# Substitutions in an antibody Fv against a Crp-type helix-turn-helix protein

The antibody covered a mostly helical surface on an HTH crp-type domain-containing protein from Vagococcus fluvialis. One helix presented a run of basic and acidic side chains, while the neighbouring loops and a later helix added polar and hydrophobic ones.

Target sequence, possibly a single domain of the protein: MQTIKLQDSSNNYLSTALFSGEERLCSYILDGSYKHHFQDNLRDVSETLGLSYRHVSRLLKKLVDEQIIERQTSGYYITNEDVLRKLSMTHKRD

Starting Fv: VH: QVQLVQSGAEVKKPGSSVKVSCKASGGTDTDDIVHWVRQAPGQGLEWIGRIWPLADFTNYNQKFKGRATITADKSTSTAYMELSSLRSEDTAVYYCARKNHDDDSSDWYWGQGTLVTVSS VL: QIQLTQSPSSLSASVGDRVTITCSASSSISNVYWYQQKPGKAPKAWIYYGSHLASGVPSRFSGSGSGTDYTLTISSLQPEDFATYYCQQTTWWGSTFGGGTKVEIK

All structures and changes in binding described here were predicted by computation, and none was measured. Numbering is sequential along each chain and follows no antibody convention. Binder residues are labelled VH or VL, and unlabelled residues belong to the target. Each design was compared with the parent sequence, meaning the best design up to that point.

## Design 1: VH His101Tyr

VH His101, in CDR-H3, lay against Lys62, Asp65 and Glu66 and formed a hydrogen bond with Asp65. Replacing it with tyrosine left predicted binding about the same, and the parent sequence was kept. The tyrosine touched Arg58, Lys62 and Asp65 and hydrogen-bonded to Glu66, probably trading one polar contact for another of similar value.

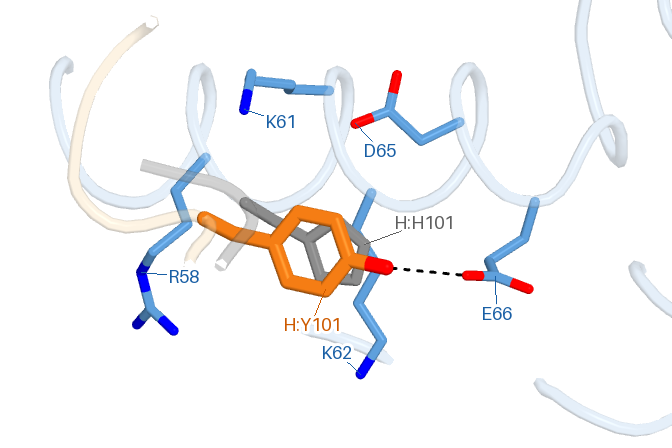
VH His101Tyr, with the old side chain in gray, the new one in orange, and target Arg58, Lys61, Lys62, Asp65 and Glu66 in blue. Each close-up shows one of several predicted models, with close polar atoms joined by dashes; the text follows the consensus of the predictions, so the two can differ.

## Design 2: VH Asp31Trp

Tryptophan replaced VH Asp31, a CDR-H1 residue that only grazed Arg58 and Lys62. The design was expected to be neither a stronger nor a weaker binder and was set aside. The indole found no lasting contact with the target, so its large surface presumably went unused.

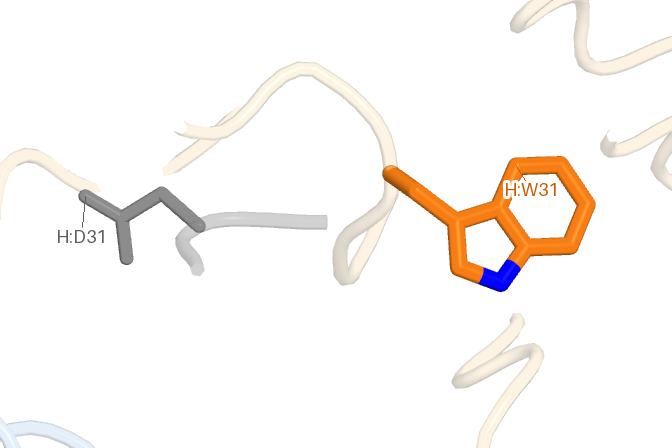
VH Asp31Trp, with the old binder laid onto the new pose and no target residue near enough to draw.

## Design 3: VH Ile33Val/Asp102Glu

VH Ile33 in CDR-H1 rested against Lys62 and Glu66, and VH Asp102 in CDR-H3 formed a salt bridge with Arg58. Changing them to valine and glutamate was predicted to stabilize the complex, and this design became the parent sequence.

The valine kept the contact with Glu66, while the glutamate paired with both Arg54 and Arg58. Elsewhere, VH Asp29 gained a salt bridge to Lys62. Glutamate's extra methylene may have improved its reach toward the arginines, although neither substitution was tested alone.

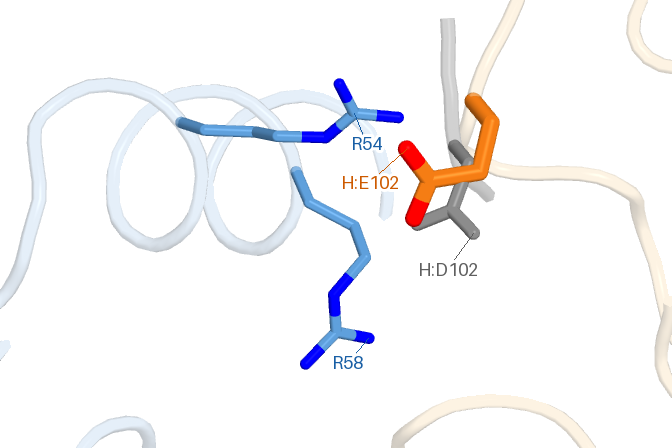
VH Asp102Glu with target Arg54 and Arg58.

## Design 4: VH His35Asn

VH His35 in CDR-H1, a hydrogen-bond partner of Glu66, was changed to asparagine. This was predicted to destabilize the complex greatly, and the design was dropped. No reliable binding arrangement emerged. Asparagine can also donate hydrogen bonds, but it may have been too short to reach Glu66.

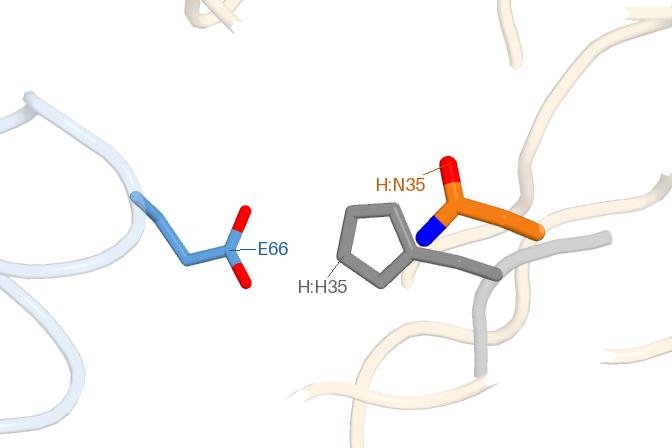
VH His35Asn with target Glu66.

## Design 5: VH Trp52His/His101Asp

Histidine replaced VH Trp52 of CDR-H2, which lay across Lys62, Leu63, Glu66, Ile68 and Leu87 and hydrogen-bonded to Glu22. Aspartate replaced VH His101, the partner of Asp65. A much weaker binder was expected, so the parent sequence stood.

The complex could not be modelled with confidence. Loss of the broad indole surface and repulsion between the new aspartate and Asp65 were both plausible causes.

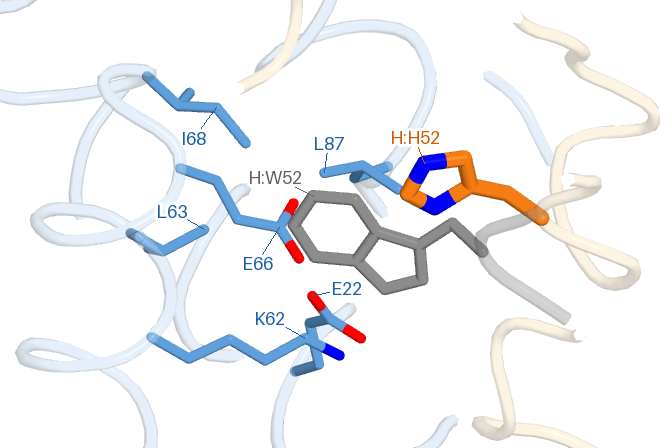
VH Trp52His with target Glu22, Lys62, Leu63, Glu66, Ile68 and Leu87.

## Design 6: VH Asp32Glu/VL Thr91Gln

VH Asp32 in CDR-H1 formed a salt bridge with Lys62, whereas VL Thr91 in CDR-L3 merely brushed Gln67. With glutamate and glutamine in their places, the Fv was expected to be a stronger binder, and both substitutions were carried forward.

The new residues kept essentially the same partners. Other contacts shifted: VH Trp52 met Val83, VH Leu54 met Leu87, and VL Trp92 moved from Ile68 to Gln67, while VH Asp29 lost its salt bridge. A small adjustment of the whole interface may have helped, but the contacts gave no clear explanation.

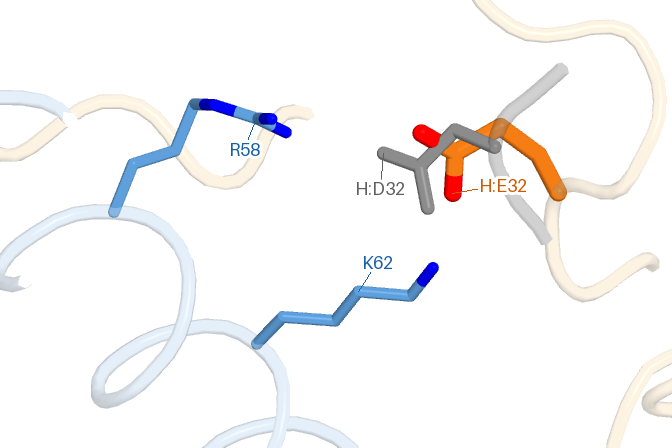
VH Asp32Glu with target Arg58 and Lys62.

## Design 7: VH Ala55Ser/Asp103Ser

Serine replaced both VH Ala55, which sat against Leu87 from CDR-H2, and VH Asp103, which skimmed Ser57, Arg58 and Lys61 from CDR-H3. The predicted stability of the complex hardly changed, and neither was retained. VH Ser55 touched His91, and VH Ser103 remained marginal near Lys61. Both sites apparently tolerated a small neutral side chain, unless opposing effects cancelled.

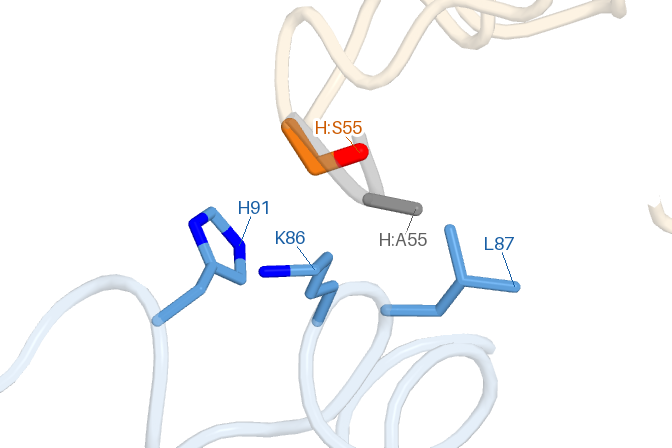
VH Ala55Ser with target Lys86, Leu87 and His91, the old binder laid onto the new pose.

## Design 8: VH Ala55Asp/Glu102Asp

Aspartate was placed at VH Ala55, beside Leu87, and restored at VH Glu102, which in this parent sequence touched Arg58 and made a backbone hydrogen bond to Lys61. The pair was predicted to destabilize the complex severely and was discarded.

No dependable pose was obtained. A charge beside hydrophobic Leu87 could have been costly to desolvate, and the shorter acid at VH position 102 may have added to the loss.

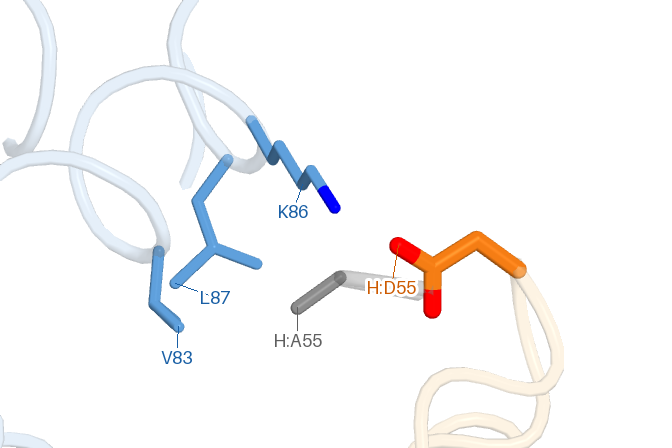
VH Ala55Asp with target Val83, Lys86 and Leu87, the variant laid onto the earlier design's pose.

## Design 9: VH Arg50Tyr/Ser105Tyr

VH Arg50 in CDR-H2 held Glu66 through a salt bridge and a hydrogen bond to its backbone. VH Ser105 in CDR-H3 made a backbone hydrogen bond to Lys61. Converting both to tyrosine gave what was expected to be a far weaker binder, which was not kept. Its placement on the target was uncertain. Removing the positive partner of Glu66 was a likely cause, but this design could not separate the substitutions.

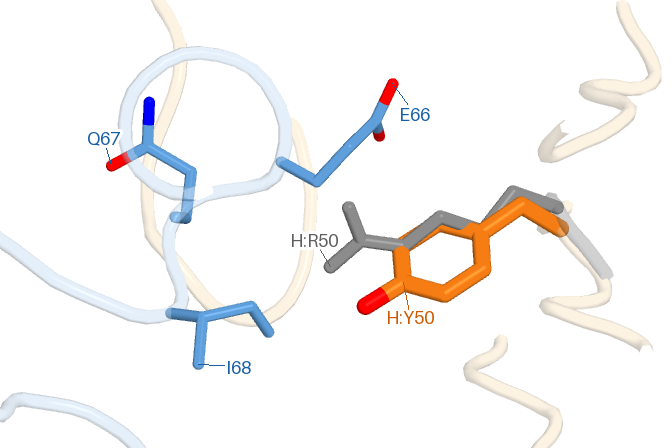
VH Arg50Tyr with target Glu66, Gln67 and Ile68.

## Design 10: VH Thr30Asp

VH Thr30 in CDR-H1 had no persistent contact with the target. An aspartate here was predicted to stabilize the complex and entered the parent sequence.

VH Asp30 made a backbone hydrogen bond to Lys62. Across the interface, VL Asn31 now touched Gln67 and hydrogen-bonded to the backbone of Val64, and VL Tyr33 bonded to Asp65. Added negative charge probably suited this basic stretch of helix and may have helped seat the light chain.

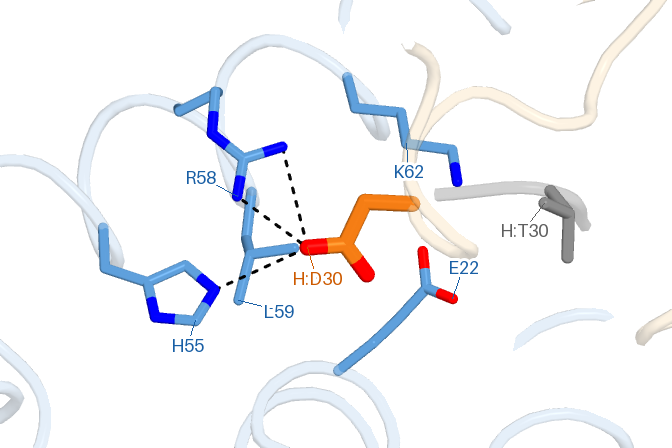
VH Thr30Asp with target Glu22, His55, Arg58, Leu59 and Lys62, the old binder laid onto the new pose.

## Design 11: VH Ala55Ile/VL Trp93Tyr

Isoleucine replaced VH Ala55 next to Leu87, and tyrosine replaced VL Trp93, a CDR-L3 residue without a regular target partner. The design was expected to be a weaker binder and was rejected. The isoleucine reached Lys86 as well as Leu87, while the tyrosine stayed unengaged. VH Trp52 lost Val83, and VL Asn31 lost Val64 and Gln67, suggesting a shift in how the Fv sat.

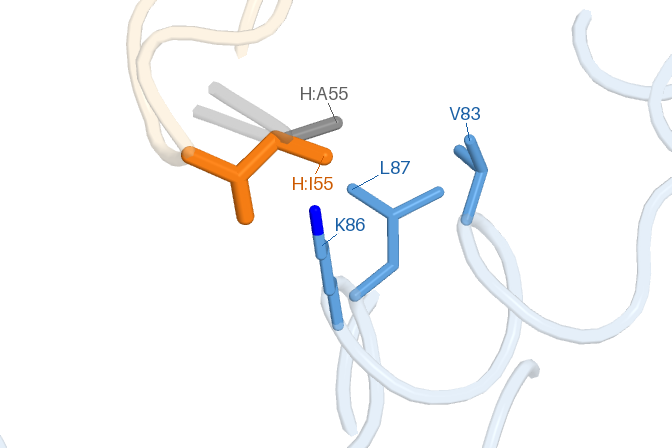
VH Ala55Ile, from the paired substitution, with target Val83, Lys86 and Leu87.

## Design 12: VH Ala55Ile

Here the alanine beside Leu87 was changed to isoleucine alone. The substitution was predicted to destabilize the complex, leaving the parent sequence in place. Isoleucine again touched Lys86 and Leu87, with the same losses at VH Trp52 and VL Asn31. It was thus sufficient to account for the preceding result, perhaps because its branched side chain needed more room than the site offered.

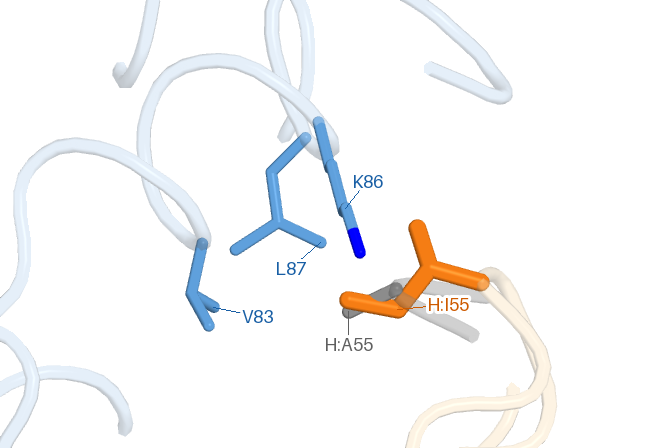
VH Ala55Ile alone with target Val83, Lys86 and Leu87.

## Design 13: VH His101Tyr/VL Thr90Leu

VH His101, touching Lys62 and bonded to Asp65, became tyrosine, while VL Thr90, a CDR-L3 residue against Gln67, became leucine. A weaker binder was expected, and the pair was dropped.

The tyrosine bonded to Glu66, and the leucine touched Glu66 and Gln67, but VL Asn31 and VL Tyr33 lost their hydrogen bonds. Since the tyrosine had been neutral in an earlier background, the likelier cause was leucine's nonpolar bulk among polar residues.

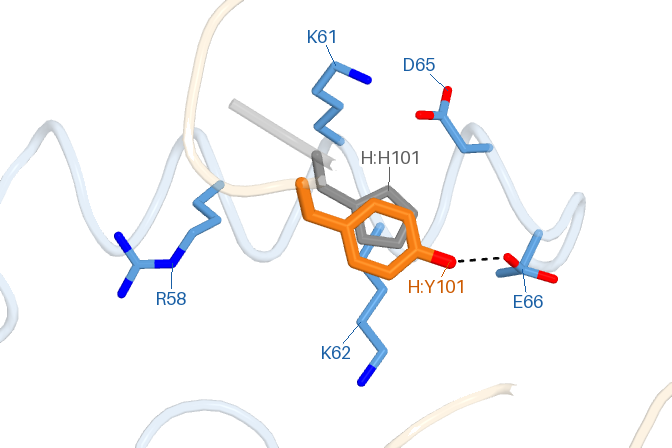
VH His101Tyr with target Arg58, Lys61, Lys62, Asp65 and Glu66.

## Design 14: VH Ser105Asp/VL Trp93Tyr

VH Ser105, now only glancing off Lys61, was changed to aspartate, and the unengaged VL Trp93 to tyrosine. Together they were predicted to destabilize the complex and were not adopted. Neither new residue settled against the target. VH Asp31 approached the like-charged Glu22, and VL Asn31 and VL Tyr33 lost contacts, but the link to either substitution was unclear.

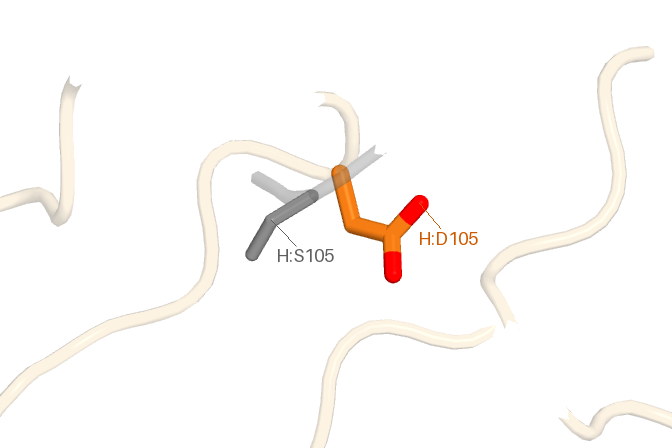
VH Ser105Asp, with the old binder laid onto the new pose and no target residue near enough to draw.

## Design 15: VH His101Tyr/Glu102Gly

Tyrosine replaced VH His101 at Lys62 and Asp65, and glycine replaced VH Glu102, the salt-bridge partner of Arg58. The resulting Fv was expected to be a much weaker binder and was discarded.

The tyrosine again bonded to Glu66, while the glycine scarcely reached Lys61. Loss of the carboxylate, perhaps with greater loop flexibility, was the probable cause. A new salt bridge from VH Asp31 to Arg58 evidently did not compensate.

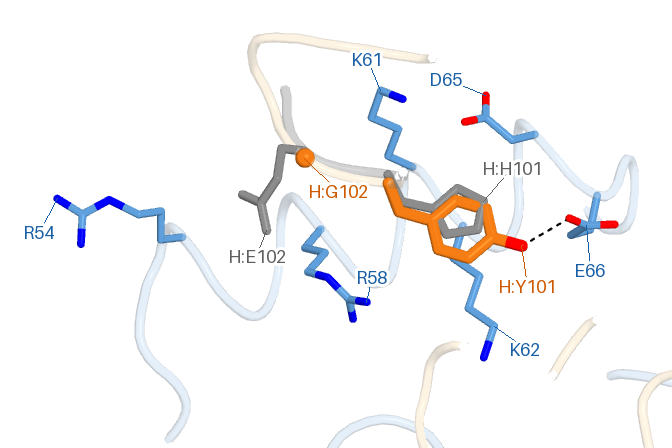
VH His101Tyr/Glu102Gly with target Arg54, Arg58, Lys61, Lys62, Asp65 and Glu66.

## Design 16: VH Arg50Tyr

VH Arg50, which engaged the side chain and backbone of Glu66, was changed to tyrosine on its own. A large destabilization of the complex was predicted, and arginine stayed. The tyrosine made no sustained target contact, and the hydrogen bond from VH His35 to Glu66 also disappeared. Arginine therefore appeared to organize the polar network around Glu66, and its loss alone could account for design 9.

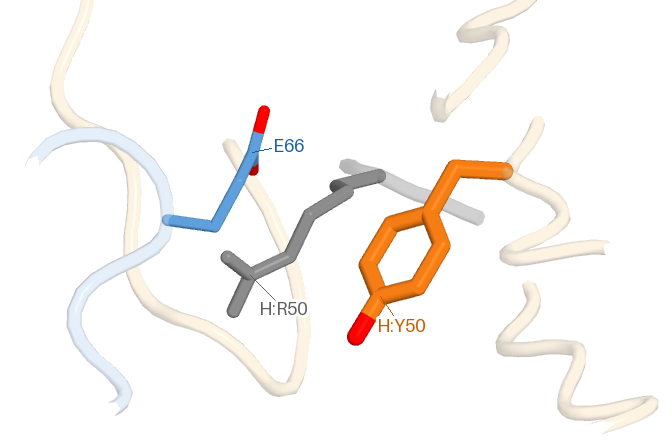
VH Arg50Tyr with target Glu66.

## Design 17: VH His101Tyr/VL Trp92Asn

Tyrosine at VH His101, the partner of Asp65, was combined with asparagine at VL Trp92. This CDR-L3 tryptophan covered Gln67, Thr79 and Asn80 and hydrogen-bonded to the backbone of Thr79. The combination was expected to be a weaker binder and was not retained.

The tyrosine bonded to Glu66, and the asparagine made only a backbone hydrogen bond to Gln67. Lost aromatic packing on the target's loops probably contributed, though that substitution was not isolated.

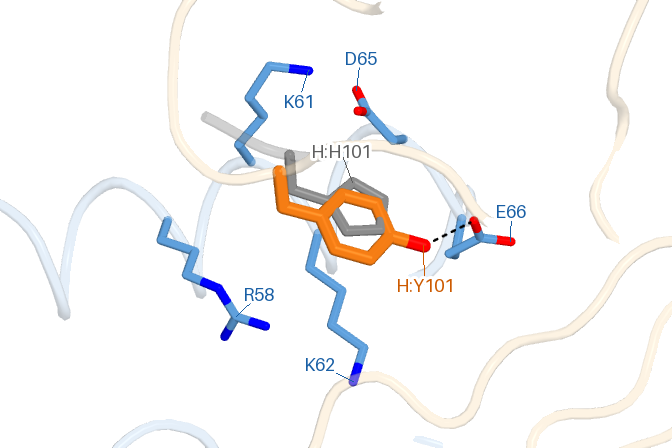
VH His101Tyr with target Arg58, Lys61, Lys62, Asp65 and Glu66.

## Design 18: VH His101Tyr/Ser105Asp

VH His101, against Lys62 and Asp65, became tyrosine, and VH Ser105, on the fringe of Lys61, became aspartate. The complex was predicted to be about as stable as before, so the parent sequence remained.

The tyrosine bonded to Glu66, and the aspartate had no steady partner. New backbone hydrogen bonds from VH Asn100 and VH Asp103 to Lys61 may have offset the one lost from VH Ser106. VL Asn31 lost its contacts here too, so that loss alone was unlikely to explain the earlier setbacks.

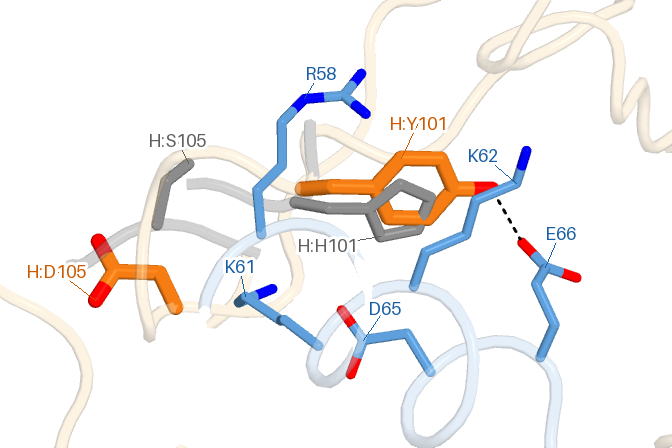
VH His101Tyr/Ser105Asp with target Arg58, Lys61, Lys62, Asp65 and Glu66.

## The resulting Fv

Design 10 was the best overall, carrying VH Thr30Asp/Asp32Glu/Ile33Val/Asp102Glu and VL Thr91Gln. It was expected to be a much stronger binder than the starting Fv, although its interface was modelled with only moderate confidence.

Final Fv: VH: QVQLVQSGAEVKKPGSSVKVSCKASGGTDDDEVVHWVRQAPGQGLEWIGRIWPLADFTNYNQKFKGRATITADKSTSTAYMELSSLRSEDTAVYYCARKNHEDDSSDWYWGQGTLVTVSS VL: QIQLTQSPSSLSASVGDRVTITCSASSSISNVYWYQQKPGKAPKAWIYYGSHLASGVPSRFSGSGSGTDYTLTISSLQPEDFATYYCQQTQWWGSTFGGGTKVEIK

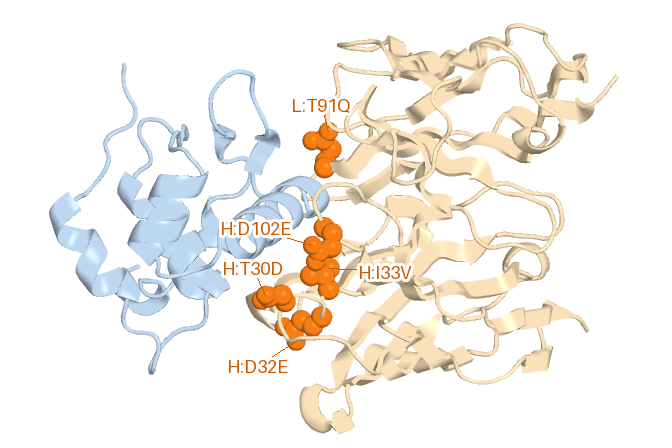
The whole final complex, with the target in pale blue, the binder in pale orange and the side chains that differ from the start as orange spheres.

## What the target wanted from a binder

The predictions favored matching the charges along the target helix. Its acidic end called for VH Arg50 and VH His35 at Glu66, where each replacement tried was very costly. Nearby, VH position 101 accepted a hydrogen-bonding ring, either histidine or tyrosine. The basic stretch around Arg58 and Lys62 favored acidic partners: aspartate at VH position 30 and glutamate at VH positions 32 and 102. Of these, only the aspartate was tested alone.

Around this polar centre, the favored designs kept VH Trp52 against Ile68, Val83 and Leu87, VL Trp92 over Gln67, Thr79 and Asn80, and a small neutral residue at VH position 55. The predictions argued against isoleucine there and, on the less direct evidence of paired substitutions, against aspartate at VH position 55 or 101, glycine at VH position 102, leucine at VL position 90, and shrinking either of those tryptophans. The predicted gains came from modest changes in length and charge that left these anchors intact.